# Tuning a helical minibinder against an XRE family regulator

Our starting design was a minibinder of 70 residues, modelled with its two helices lying against an XRE family transcriptional regulator from Cyanophyceae.

The target sequence: MTKHPLYKLYQPKIGKLIRSIRLELGMTQEQFAAYLGVVYPTVNRWENGHTQPSLMALRLIEKLLIDLGERGQEFLQQLQNRL

The starting binder: MSLEEELEILEEAMAKLDKRYMKGEEEIDKLGVSEEEKKKLKAALFNRNKKEFREINKEIDEVEKEIKAQ

Folding the sequences together gives this model.
Amino acid sequence: MTKHPLYKLYQPKIGKLIRSIRLELGMTQEQFAAYLGVVYPTVNRWENGHTQPSLMALRLIEKLLIDLGERGQEFLQQLQNRL
Amino acid sequence: MSLEEELEILEEAMAKLDKRYMKGEEEIDKLGVSEEEKKKLKAALFNRNKKEFREINKEIDEVEKEIKAQ
């Protein structure tokens, strides 16, 4: 049974978390969207609390954090402790 | 069909994809294999659904752009 902390978060918390992840990576919303394979307005809606990200979108973000290794996992844990 | 009805259909398609994906992950979790093997199976499951996910997102954006242009 595998659980990932992003699936437990709803708006407005998940949008704020996504913005923090993107900013930590040094990406614009357009660069982040291109990496994820979505269009810019989708990322903007997530970050501003207008829509809930889908499970597949959250999986892409998880993969991005995993690719950062220990830094990504530490970042995620620090954000969840503050939310 | 109106643009807003098209958007609703696309959002329902995304919700259905999410349910199929979640169910696939649950089926993988029930397997009597290692966590390492489950991780590989989930990556394959994601890759099989990745194209549909991206196509639905692209279509939603196209419809939303047309709505804003009205």

The binder's first helix ran past target residues S54, L55, M56 and R59. Its second helix laid F46 and F53 on a hydrophobic patch around target M56 and L60, continued along the target loop from G37 to V39, and reached target R45 at the far end. Every structure and binding outcome here was predicted by computer, and none was measured.

## L17V

The first mutant, L17V, left predicted affinity about where it was. Neither the leucine nor the shorter valine, in the binder's first helix, kept up a contact with the target, so there was apparently little to lose by trimming this side chain. The starting design remained the parent sequence, meaning the best design so far and the basis for the next change.

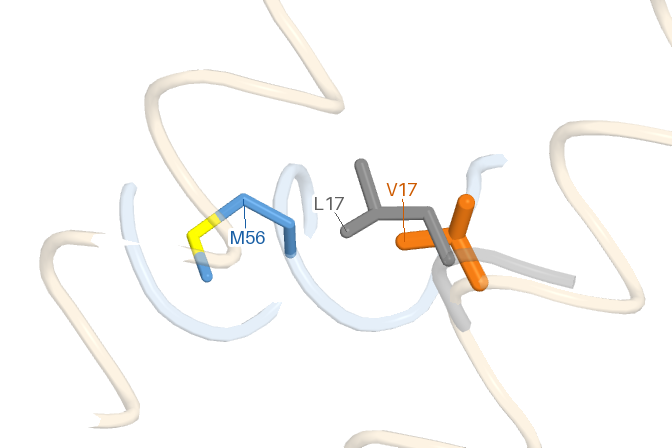
The L17V change near target M56, with the old side chain in gray, the new one in orange and the target's residues in blue. Here and below, any dashes link polar atoms that lie close in one sampled model; the text goes by what most predictions agree on, which may be fewer bonds.

## F53S

In the second helix, F53S was predicted to weaken binding. The phenylalanine had rested against target V38, M56, A57 and L60, spanning a loop and a helix. With serine there, the binder could not be placed reliably. A small polar side chain presumably could not cover that hydrophobic surface, and the change was dropped.

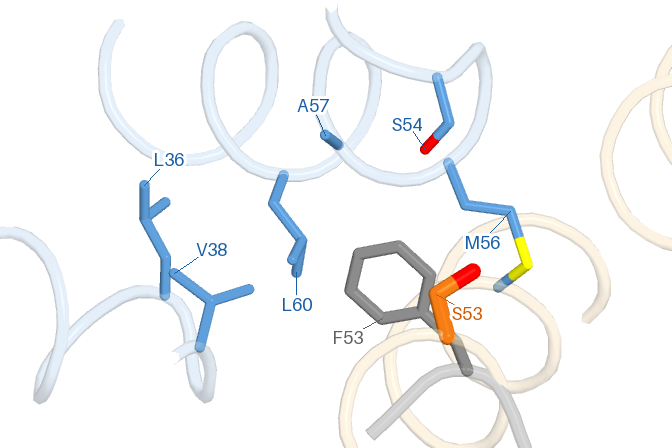
F53S laid onto the parent's pose, among target L36, V38, S54, M56, A57 and L60.

## F53L

Leucine at the same position, F53L, gave a predicted loss, again without a trustworthy pose. Leucine preserved the hydrophobic character that serine had removed, so greasiness alone seemed insufficient. The patch between target V38 and M56 probably suited the size and flat face of the ring. The binder kept F53.

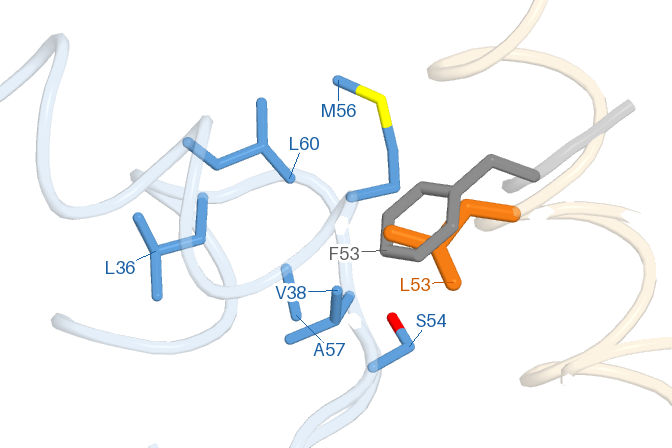
F53L beside target L36, V38, S54, M56, A57 and L60.

## R54A

The R54A mutant was predicted to bind about as well as the parent sequence. The binder's arginine had leaned on G37 in the target loop, and alanine only grazed it. That suggested the long, charged side chain was contributing little in this design, even though it lay at the interface. With no advantage to alanine, R54 stayed.

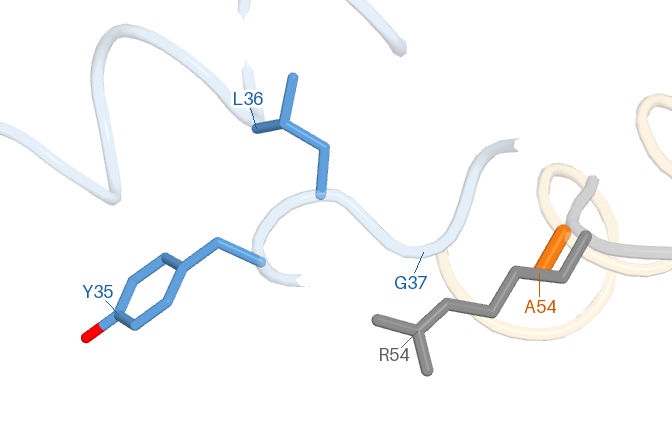
R54A next to target Y35, L36 and G37.

## D18G

Back in the first helix, D18G was expected to hurt binding. The aspartate had sat against target S54 and L55 and made hydrogen bonds to the backbone of L55 and M56. Those two residues began a target helix, where exposed amide groups generally welcome a negative charge. Glycine had no side chain to offer them and may also have loosened the binder's own helix. No dependable pose emerged, and D18 was retained.

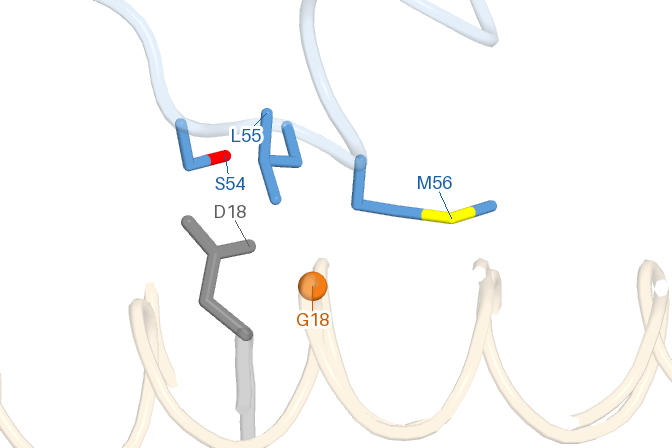
D18G with target S54, L55 and M56.

## E64R

Near the end of the second helix, the charge reversal E64R produced a large predicted gain. The glutamate had formed a salt bridge with target R45. The arginine instead packed against R45, bringing two positive charges close together, while binder R54 picked up a hydrogen bond to the backbone of target Y35.

Ordinarily we would count that exchange of charges as a cost. Arginines can stack on one another, and the helix may have settled more favorably along the loop, but the contacts did not fully explain the result. This mutant became the parent sequence.

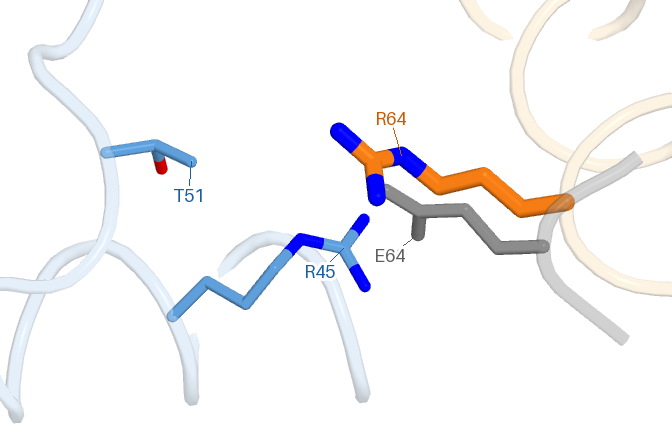
E64R alongside target R45 and T51.

## Y21Q

On that new background, Y21Q was predicted to destabilize the complex. In the parent sequence, this first-helix tyrosine lay against target L55 and R59. Glutamine touched target M56 instead, and the binder shifted its position. The broad aromatic ring may have braced the helix in a way that a flexible amide could not, and the tyrosine was kept.

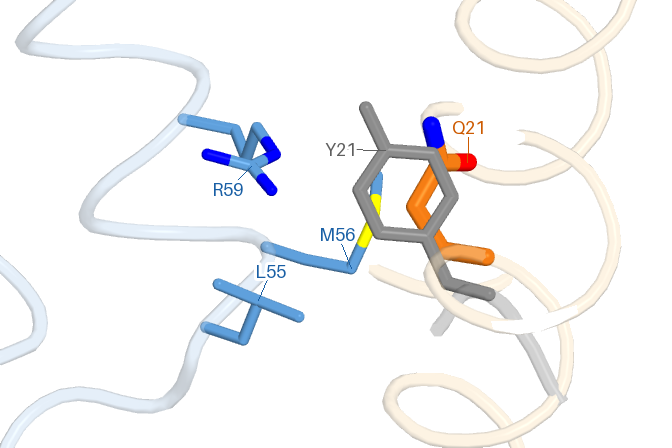
Y21Q facing target L55, M56 and R59.

## D18V

With D18V, predicted affinity fell sharply. Valine had no way to reproduce the aspartate's hydrogen bonds to the backbone of target L55 and M56, and the mutant had no reliable placement. The likely lesson was that this spot needed a polar partner despite the hydrophobic side chains around it. The change was discarded.

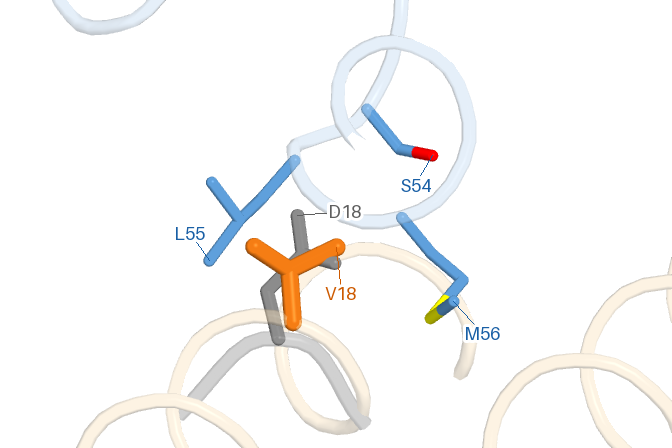
D18V superimposed on the parent's pose, near target S54, L55 and M56.

## R64D

R64D put a negative charge back at binder position 64 and brought a predicted loss. Where arginine had packed against target R45, the short aspartate made no lasting contact, perhaps because it could not reach. Elsewhere, binder K50 gained a contact with target M56, and binder M14 lost its contact with target S54. An opposite charge near R45 was evidently no guarantee of a useful interaction, and R64 stayed.

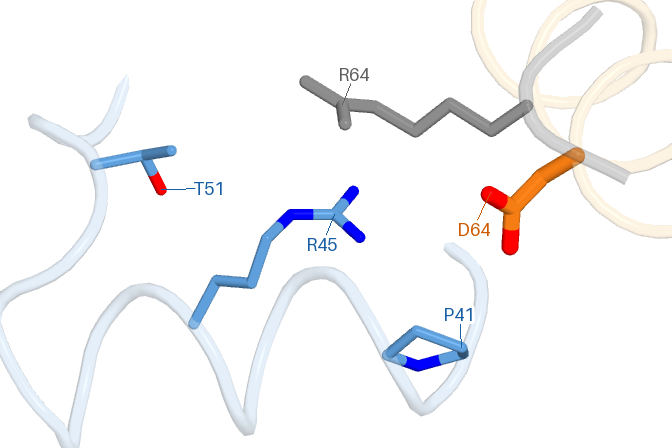
R64D with target P41, R45 and T51.

## D18T

The D18T mutant was predicted to weaken binding greatly, and its position on the target was uncertain. Threonine, unlike valine, could make hydrogen bonds. Its neutral hydroxyl on a short, branched side chain, however, probably lacked the reach and charge that aspartate presented to the backbone of target L55 and M56. The parent sequence was unchanged.

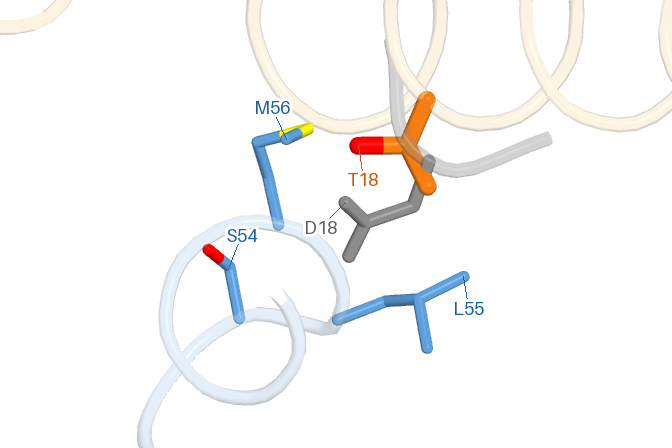
D18T placed on the parent's pose, beside target S54, L55 and M56.

## N57D

In the second helix, N57D was predicted to strengthen binding. The asparagine had simply rested on target V38. Aspartate kept that contact, added packing against target T42, and formed hydrogen bonds to T42 and to the backbone of target V39. Meanwhile, binder R54 lost its bond to the backbone of target Y35.

The two side chains were nearly the same size, so the gain plausibly came from chemistry: a carboxylate could accept hydrogen bonds from both a backbone amide and a nearby hydroxyl. N57D joined E64R in the parent sequence.

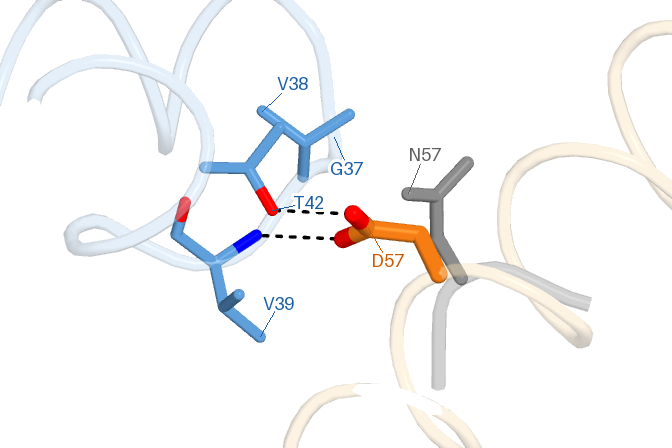
N57D against target G37, V38, V39 and T42.

## D57I

Changing that aspartate to isoleucine, D57I, gave a large predicted loss. Isoleucine still packed against target V38 and T42, and binder D61 gained a contact with target P41, but the hydrogen bonds to target V39 and T42 were gone. Asparagine had also offered packing alone, so both comparisons pointed to the polar interactions as the valuable part. The binder kept D57.

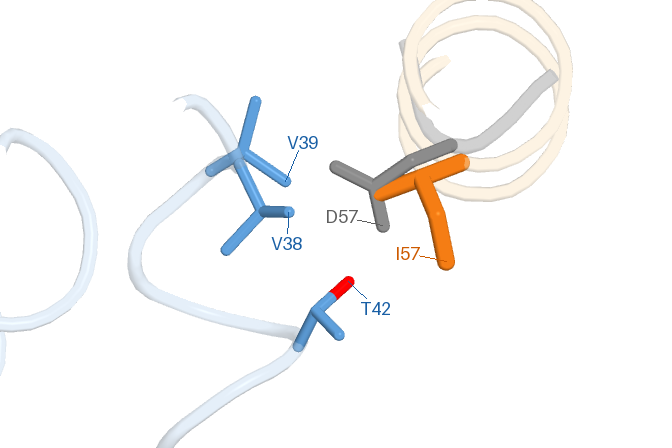
D57I near target V38, V39 and T42.

## F53V

F53V was expected to hurt binding badly. The ring that had covered target V38, M56, A57 and L60 gave way to a short, branched side chain that is also less at home in a helix, and no convincing pose resulted. Serine, leucine and valine were all smaller than phenylalanine, and presumably none could fill its place. F53 remained.

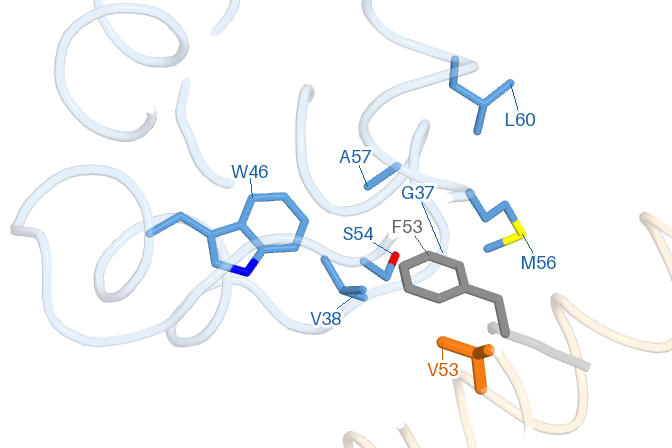
F53V among target G37, V38, W46, S54, M56, A57 and L60.

## D18P

The D18P change was predicted to destabilize the complex severely, leaving no pose that could be interpreted with confidence. Proline removed the carboxylate that had met the backbone of target L55 and M56, and it may have distorted the binder's first helix too. The missing carboxylate was the feature shared by every mutant at this position, making it the simplest explanation. Aspartate was carried forward.

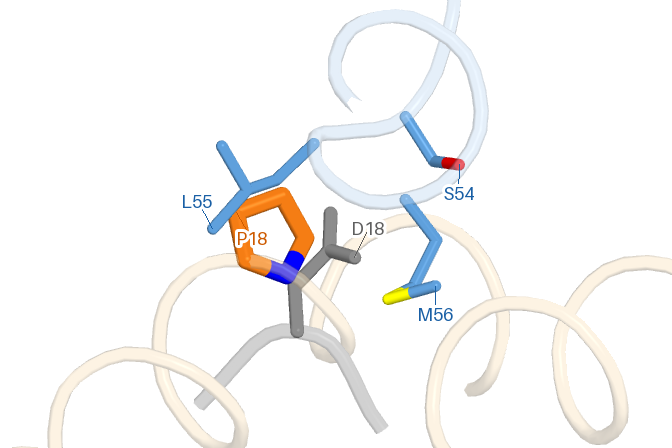
D18P overlaid on the parent's pose, with target S54, L55 and M56.

## K50I

With K50I, in the second helix, predicted affinity rose. The lysine had touched target L60, whereas isoleucine lay against both M56 and L60. Sitting between binder F46 and F53, it probably completed a hydrophobic stripe along that face of the helix.

Some contacts dropped away: binder M14 left target S54, binder D18 lost its hydrogen bond to the backbone of target M56, and binder D57 stopped packing against target T42. The added hydrophobic contact apparently outweighed these, and K50I entered the parent sequence.

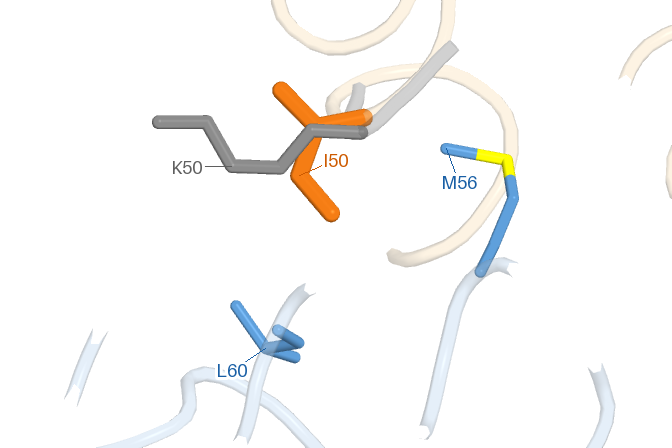
K50I facing target M56 and L60.

## K42L

Earlier in the same helix, K42L led to a steep fall in predicted affinity. Neither lysine nor leucine made a sustained contact with the target. The differences appeared on the binder's first helix, where M14 regained target S54, D18 regained its bond to the backbone of target M56, E25 formed a hydrogen bond to target H4, and M22 lost target L55. These contacts did not account for so large a loss. The effect may have been indirect, and K42 was kept.

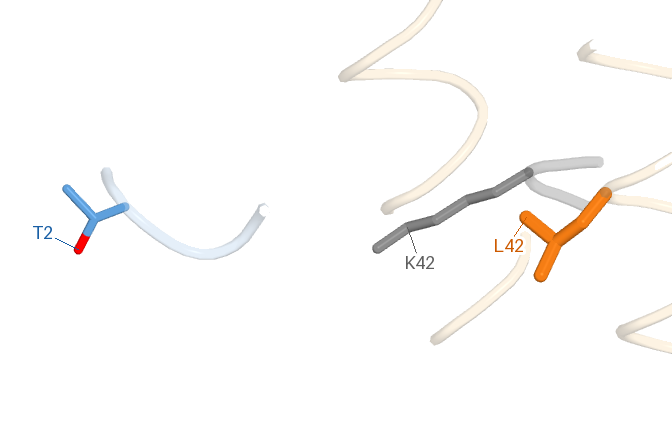
K42L with target T2.

## The design with K50I/N57D/E64R

The best design overall carried K50I/N57D/E64R. Its interface was modelled with confidence, and it represented a large predicted gain over the start.

Its sequence: MSLEEELEILEEAMAKLDKRYMKGEEEIDKLGVSEEEKKKLKAALFNRNIKEFREIDKEIDEVRKEIKAQ

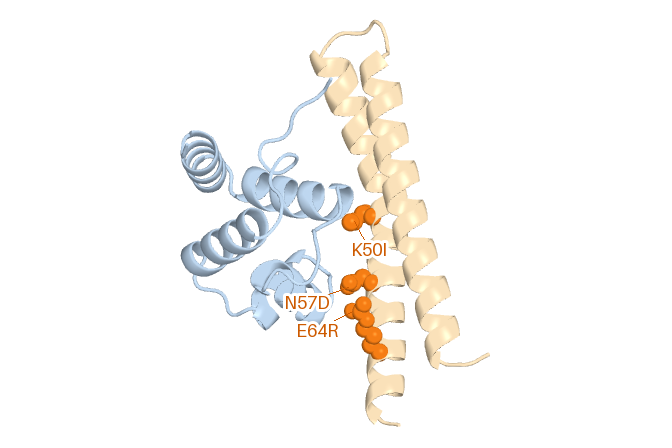
The whole final complex, with the target in pale blue, the binder in pale orange and the side chains changed by K50I/N57D/E64R as orange spheres.

## What this target wanted from a binder

The predictions favored a hydrophobic center over target V38, M56, A57 and L60. On the binder, that meant phenylalanine at 53 and isoleucine rather than lysine at 50, with the aromatic Y21 reaching target L55, M56 and R59. Binder F46 shared this surface and binder E25 formed a salt bridge with target R59, although neither was tested by a change.

On either side of that center, they favored an aspartate meeting the target's backbone: binder D18 at the helix beginning with target L55, and binder D57 at target V39, with a further bond to target T42. At binder position 64, arginine was preferred to either acidic residue, despite the positive charge of target R45 nearby.

The predictions argued against shrinking binder F53, trading the ring of Y21 for glutamine, or giving up either aspartate, even for a side chain that still packed well. They also favored keeping lysine over leucine at binder position 42, a reminder that a residue with no steady hold on the target could still matter to predicted binding.